User: The target is an ArsR/SmtB family metalloregulator, a transcription factor from Actinomycetes. Where does this 93-residue minibinder sit on it?

Target: MQGLASPARIHILACLLQSPCPVGELTEDLTLGQPTVSHHLRLLRHVGLVTGRRARRDGRSVVYALHDAHVAALLQQVLAHVHHGDRA

Starting binder: HPRSSILSALREIFSDKDLQKMLQFAIKVIPAWIKAKKSGSKSSKKDFREAIDKAKKFFKEFLKNAPEPDKESAERLVRNMLSAIRAMDESLQ

Modelled complex:
């Protein structure tokens, strides 16, 4: 899983930890082009870290989410550690 | 805005090489677990447990290198990481 630790991919995972997001929202947060963000999402989906689903009401957008609560739990531990609660 | 707290946390992680390594290890354990869950094979479960063993070695190093004021929070982080990994391992039963 080389390259999973890139800042852009970790940023995507952290955003999805907060909530499922459509690709447009991720491109704004990362200030990257949509083809670049979509490439990172395809890699993350390929290894099973994220899932993508078409919005059922609209059908035009894909909403990305973390694959499983266990994925979220691991990432949350590191992020919670730095966010003030455990270091102060 | 809700996302500002994530950006602050990410800046701190990327400025701390030990936390970067901790996060990288967590990310390596996850694909091994997903493969073990999908295949169900004894060899893929063994590979997952080897990934856990490597993560535990890094957790020991992380605790050893923690400065005294941070020792208690570092121990809590490692304990919580191990608890999350145990839940993943138990889900394979």
């Amino acid at each position: 899983m080389q390259g999973l630790a890139s800042p852009a991919r970790i940023h995507i995972l952290a955003c999805l930890l907060q909530s499922p997001c459509p690709v447009g929202e991720l491109t704004e947060d990362l200030t990257l082009g949509q083809p670049t963000v979509s490439h990172h999402l395809r890699l993350l989906r390929h290894v099973g870290l994220v899932t993508g689903r078409r919005a059922r009401r609209d059908g035009r957008s894909v909403v990305y989410a973390l694959h499983d609560a266990h994925v979220a739990a691991l990432l949350q531990q590191v992020l919670a550690h730095v966010h003030h609660g455990d270091r102060a | 805005h809700p996302r500002s707290s994530i950006l602050s946390a990410l800046r701190e992680i990327f400025s701390d090489k030990d936390l970067q390594k901790m996060l990288q290890f967590a990310i390596k354990v996850i694909p091994a677990w997903i493969k073990a869950k999908k295949s169900g094979s004894k060899s893929s479960k063994k590979d997952f447990r080897e990934a856990i063993d490597k993560a535990k070695k890094f957790f020991k190093e992380f605790l050893k290198n923690a400065p005294e004021p941070d020792k208690e929070s570092a121990e809590r982080l490692v304990r919580n990481m191990l608890s999350a990994i145990r839940a993943m391992d138990e889900s394979l039963q």

Model: It covers a largely hydrophobic surface, including the target's I10, A14, L49, L74, V78 and L79, bordered by histidines such as H70 and H81. All structures and binding effects here are computed estimates, with no experimental test behind them.

User: The binder's A87, in helix 4, only grazes target H70. Does A87E impair binding?

Model: No, predicted binding is left intact. Glutamate also just brushes H70, so this position seems peripheral. The starting design remains the running best.

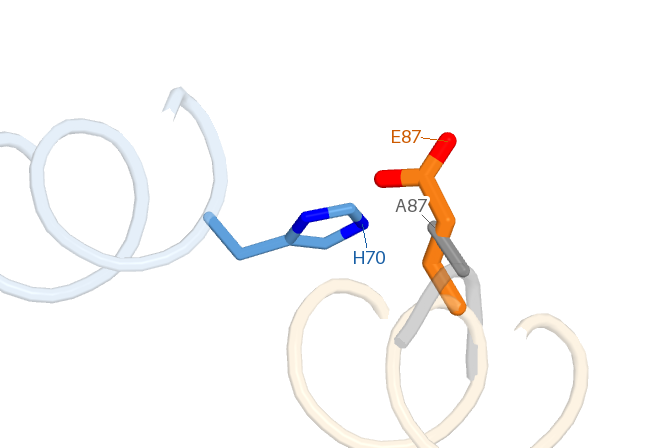
A87E beside target H70, with the old side chain gray, the new one orange and target residues blue. Only one of the repeated predictions is pictured each time, with dashes for its possible hydrogen bonds; some don't hold up in repeat predictions, and the text doesn't count them.

User: The binder's loop residue R3 forms salt bridges with target E25 and D29, and I34 in helix 2 rests on target G48. Is R3H with I34E an upgrade?

Model: Yes, a predicted upgrade, and it becomes the running best. H3 has no steady partner, and E34 lies near the like-charged target D68, so neither explains the gain. The pose shifts, however, bringing binder P2 onto target A14 and C15, and binder L7 onto target I10. The new seating may matter more than either side chain.

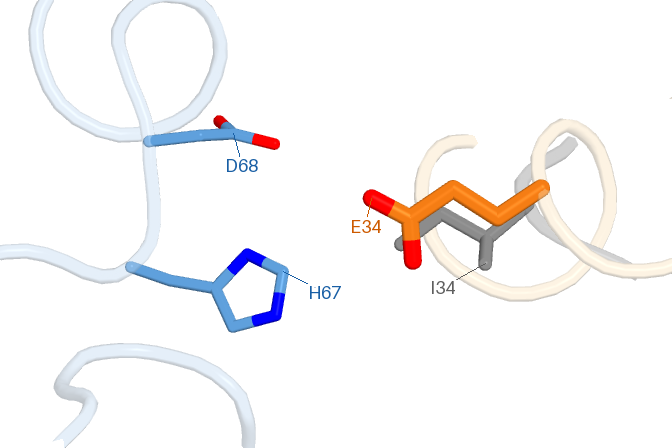
I34E near target H67 and D68, with the old binder laid onto the new pose.

User: In helix 1, binder L10 nestles among target I10, L13, A14, L17 and L79. Binder A26 touches target L74, and E34 is near target D68. Do L10F, A26N and E34R make the binder stickier?

Model: No, it is predicted to be far less sticky, with no reliable placement. Phenylalanine may crowd the leucine's pocket, and asparagine puts a polar group against a hydrophobic one. Arginine might seem to suit D68, but its own effect is hidden here.

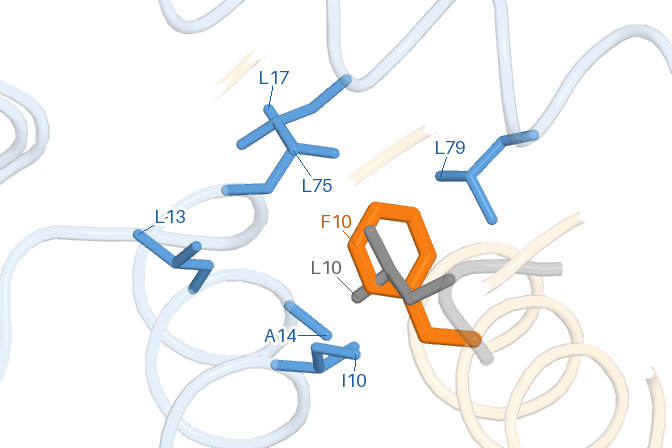
L10F among target I10, L13, A14, L17, L75 and L79.

User: Is L10Y with F62I bad news for binding? L10 occupies that same pocket, while F62 in helix 3 skims target H81.

Model: Yes, predicted binding suffers badly, and the binder finds no convincing pose. Tyrosine brings bulk and a hydroxyl to a greasy pocket, though replacing F62 could also disturb the binder's own packing.

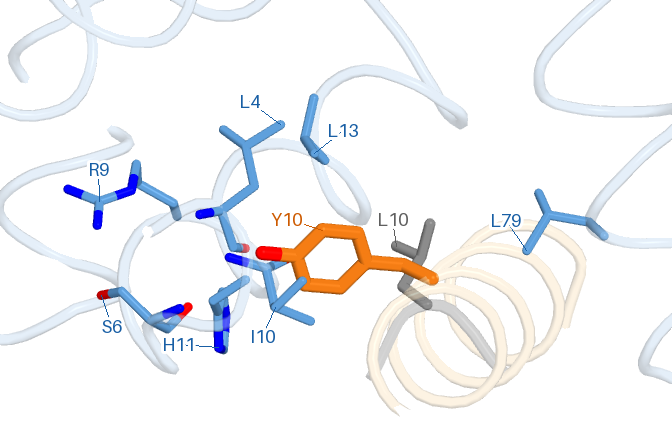
L10Y overlaid on the running best's pose, near target I10, L13 and L79.

User: What would you expect from A9T, L10F and I13D? Along helix 1, A9 touches target H83, L10 fills its pocket, and I13 lies against target V78, L79 and V82.

Model: Probably much weaker binding, as no dependable complex emerges. Aspartate would be costly to bury against those hydrophobic residues. Every variant with an aromatic ring at binder position 10 fares badly, although none changes that position alone.

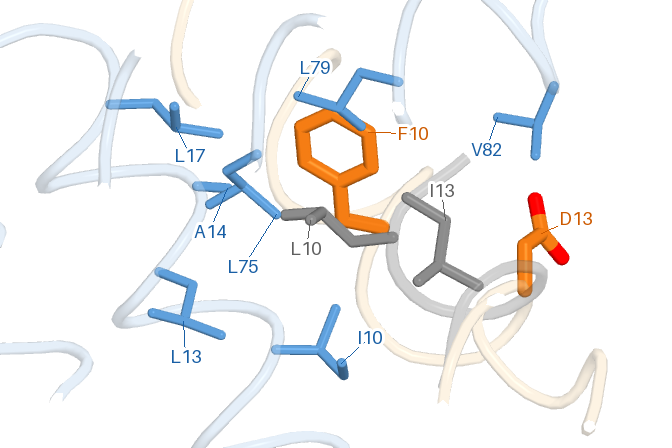
L10F and I13D overlaid on the running best's pose, with target I10, L13, A14, L17, L79 and V82.

User: Binder L19, in helix 2, sits against target V78 and H81. Does L19M impair binding?

Model: Yes, predicted binding is severely impaired, and the placement becomes uncertain. This edit stands alone, so hydrophobicity is apparently not enough here. Leucine's branched shape may fit in a way that the longer, more flexible methionine cannot.

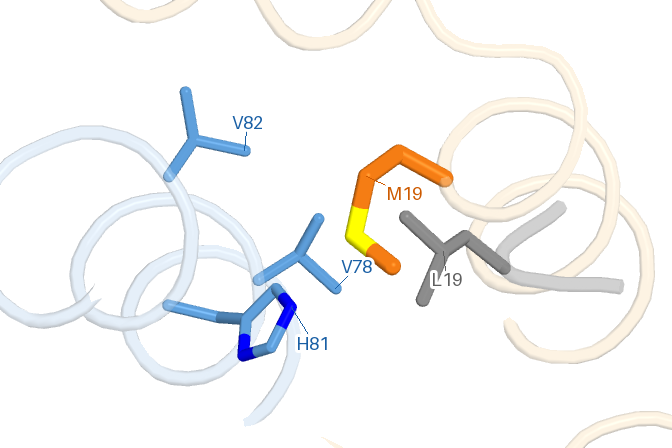
L19M beside target V78, H81 and V82.

User: Binder L77, in helix 4, leans on target Q77, V78 and H81, and E34 neighbors target D68. Is E34R with L77N an upgrade over the running best?

Model: No, it's a steep predicted downgrade, without a trustworthy pose. Asparagine probably gives up hydrophobic cover on the patch that binder L19 also uses. E34R appears in both this variant and an earlier poor one, so it may share the blame.

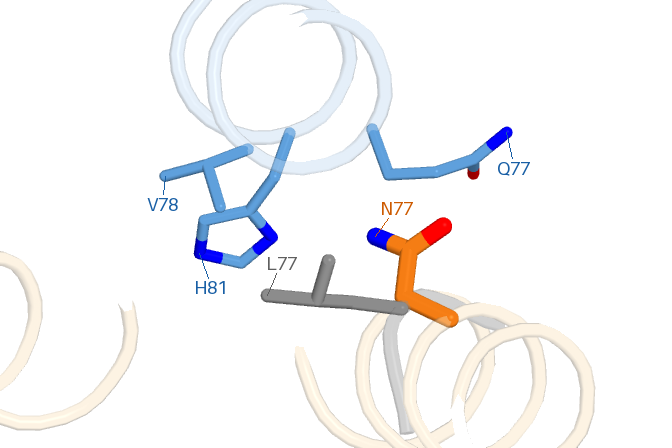
L77N overlaid on the running best's pose, beside target Q77, V78 and H81.

User: In helix 1, I6 touches target A14 and E12 touches target V82. Do I6W and E12N make the binder stickier?

Model: No, less sticky in the prediction. Tryptophan keeps A14 and reaches target L17 and L79, while asparagine stays on V82. But binder P2 leaves target A14 and C15, and binder Q20 leaves target M1. The large ring may gain its contacts at its neighbors' expense, though the lost charge at position 12 could matter too.

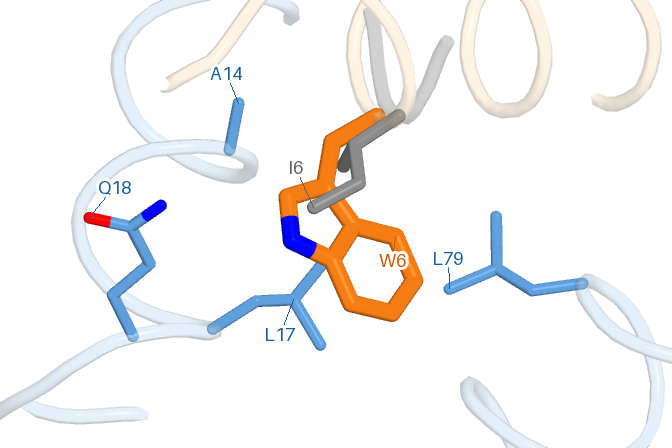
I6W beside target A14, L17, Q18 and L79.

User: Binder A9 rests on target H83. Is A9I, by itself, bad news for binding?

Model: Yes, modeled binding falls sharply, and no credible pose remains. Isoleucine branches right next to the backbone, which may be awkward where helix 1 runs close to the target. The threonine tried here earlier branches the same way.

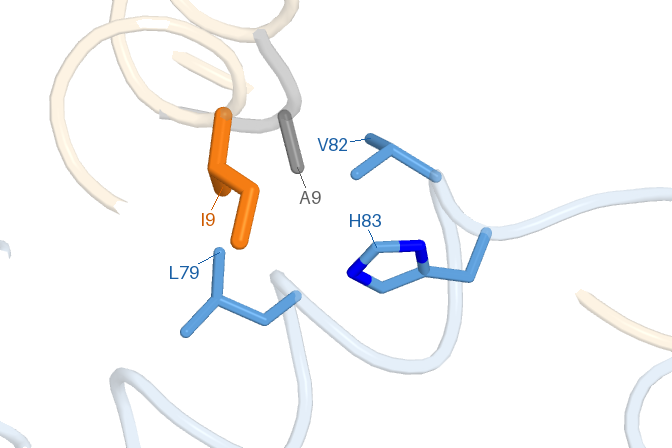
A9I overlaid on the running best's pose, near target L79, V82 and H83.

User: What would you expect I6V to do, given that I6 sits on target A14?

Model: Probably strengthen binding, and this variant becomes the running best. Valine keeps the A14 contact, while binder I30 loses touch with target L74, so the contacts offer no clear explanation. A smaller side chain may let helix 1 settle more easily, which would also fit the tryptophan result.

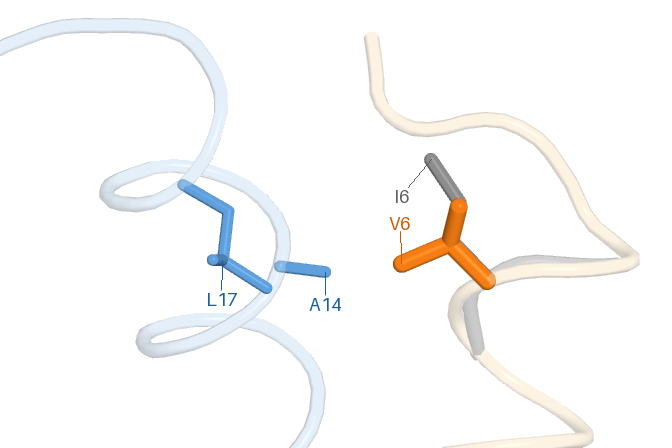
I6V beside target A14 and L17.

User: I27, in helix 2, lies on target G48 and L49, and K64 in helix 3 has no lasting target contact. Do I27L and K64E impair binding?

Model: Yes, predicted binding is impaired. Leucine keeps L49 and reaches target M1, V71 and L74, but leaves G48. A hydrogen bond that the running best makes from binder E34 to target H67 also disappears. Leucine may reseat helix 2, though E64, still away from the target, could act indirectly.

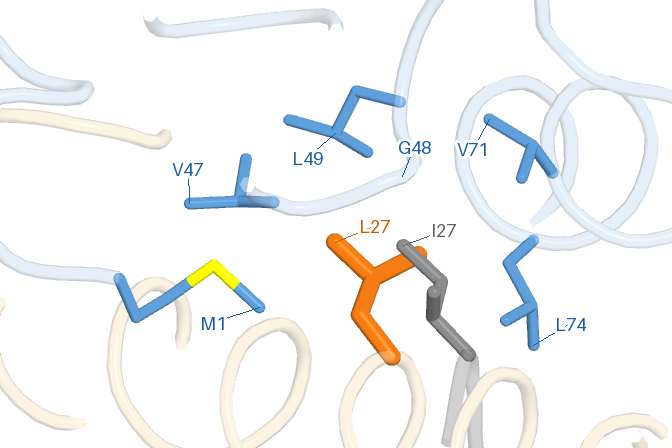
I27L among target M1, V47, G48, L49, V71 and L74.

User: Also in helix 2, Q24 touches target M1 and W33 lies against target H70. Is Q24D with W33Y an upgrade?

Model: No, it's a large predicted downgrade, and the binder's position is left in doubt. Tyrosine offers the histidine less ring surface, and aspartate is shorter than glutamine and charged. Either could be responsible.

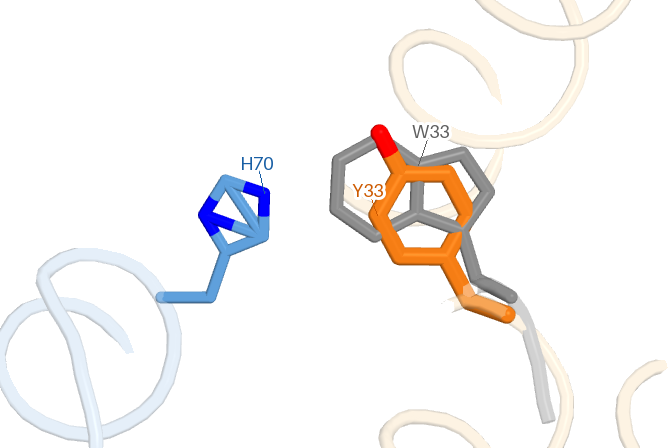
W33Y overlaid on the running best's pose, beside target H70.

User: P69, in helix 4, makes no steady contact with the target. Does P69K make the binder stickier?

Model: No, it is predicted to be less sticky. Lysine finds no partner either, and the bond from binder E34 to target H67 is lost. Proline may help set the binder's shape, but the contacts don't establish a cause.

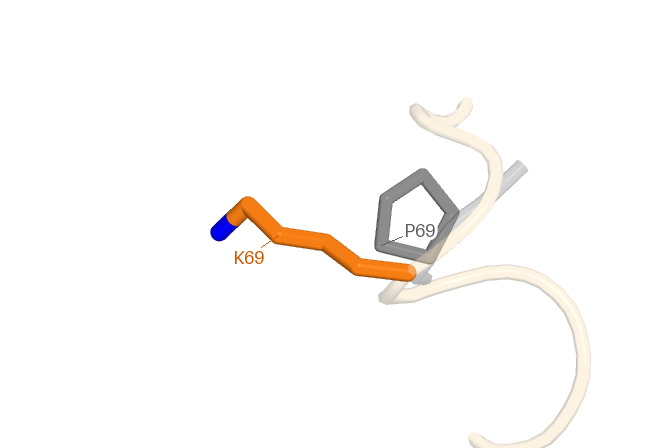
P69K, with no target residue close enough to draw.

User: Binder A9 now just grazes target L79 and V82. E12 touches target V82 and forms a salt bridge with target R87, and A84 in helix 4 has no stable contact. Are A9L, E12K and A84I bad news for binding?

Model: No, good news: predicted binding rises, making this the running best. L9 packs against target L79, V82 and H83. K12 keeps V82 and forms a salt bridge with target D86 instead, and I84 reaches target A73 and L74. Leucine branches farther from the backbone than isoleucine, which may explain why it fits at position 9. The surrounding sequence differs too, though, and no single edit can take the credit.

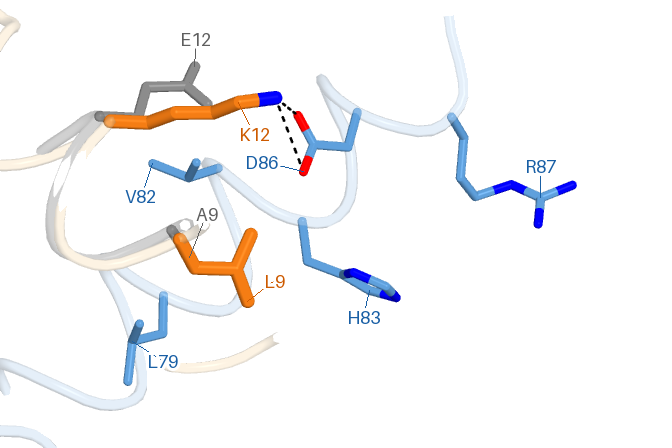
A9L and E12K beside target L79, V82, H83, D86 and R87.

User: What would you expect from L7F, Q24D and W33Y? L7, in helix 1, contacts target I10, H11 and A14, while Q24 touches target M1 and W33 target H70.

Model: Probably weaker binding. Y33 stays on H70, and D24 hydrogen-bonds to the backbone of target L4 and A5. But F7 keeps only H11, binder V6 leaves target A14, and binder L10 leaves target I10 and L13. Loosened packing along helix 1 may outweigh the new hydrogen bonds.

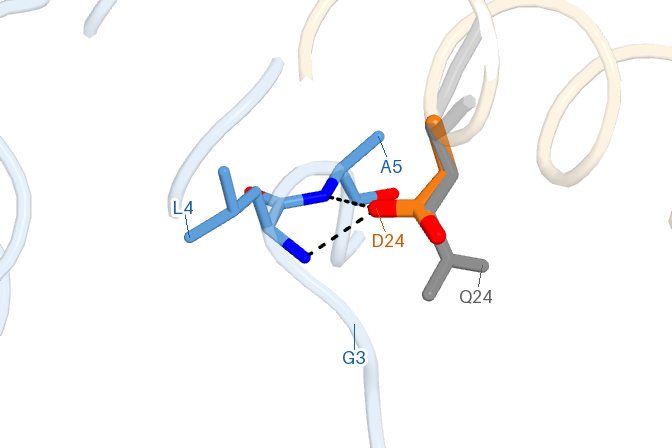
Q24D near target G3, L4 and A5, with the old binder laid onto the new pose.

User: Binder I27 now contacts target M1, G48 and L49, while K28 and P69 have no steady partners. Do I27L, K28D and P69K impair binding?

Model: Yes, heavily, according to the prediction. L27 only brushes target L4, L13, L49, V71 and L74, D28 skims target M1 and L4, and K69 remains out of contact. Binder V6 and L7 both lose target A14, suggesting that the disturbance reaches helix 1.

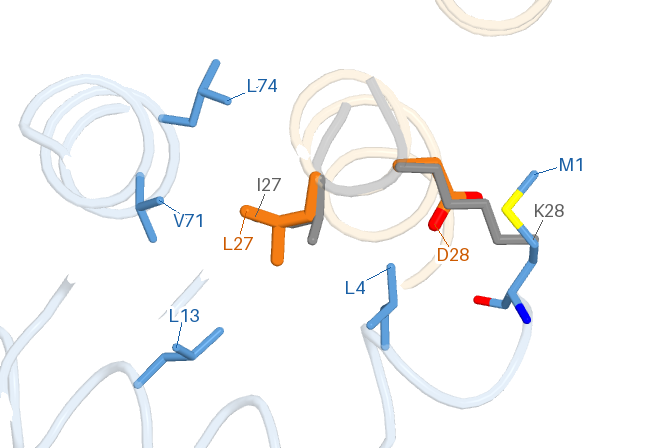
I27L and K28D near target M1, L4, L13, V71 and L74, with the old binder laid onto the new pose.

User: Which design is best overall?

Model: The one carrying R3H, I6V, A9L, E12K, I34E and A84I. It is predicted to bind far better than the start, with a confidently modeled interface.

Final binder: HPHSSVLSLLRKIFSDKDLQKMLQFAIKVIPAWEKAKKSGSKSSKKDFREAIDKAKKFFKEFLKNAPEPDKESAERLVRNMLSIIRAMDESLQ

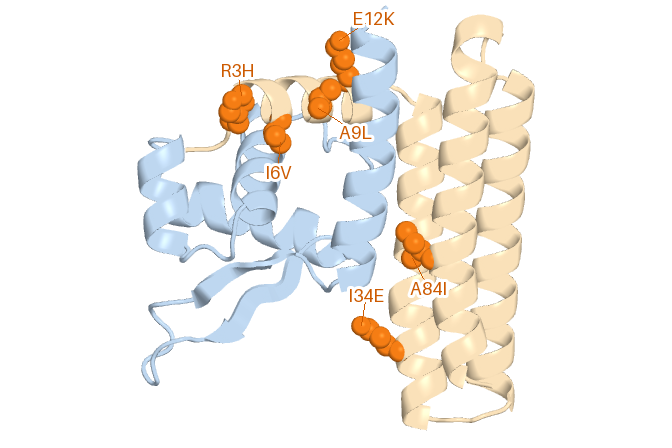
The final complex, with the target pale blue, the binder pale orange and the changed side chains as orange spheres.

User: What does this target want from a binder?

Model: The predictions favor closely fitted aliphatic side chains. On binder helix 1, that means L10 in the pocket around target L13, A14 and L17, L7 and a small V6 over target A14, and L9 and I13 against target L79 and V82. Binder L19 and L77 cover target V78 and H81, I27 meets target L49, and I84 meets target L74.

At the edges, the favored design pairs binder K12 with target D86, W33 with target H70, and E34 with target H67, and it keeps P69.

The predictions argue against isoleucine at binder position 9, methionine at 19 and lysine at 69, each tried alone. Less certainly, since the edits come in groups, they disfavor aromatic rings at 6, 7 and 10, polar residues at 13, 26 and 77, and leucine at 27. Extra contacts seem to help only when the existing packing survives.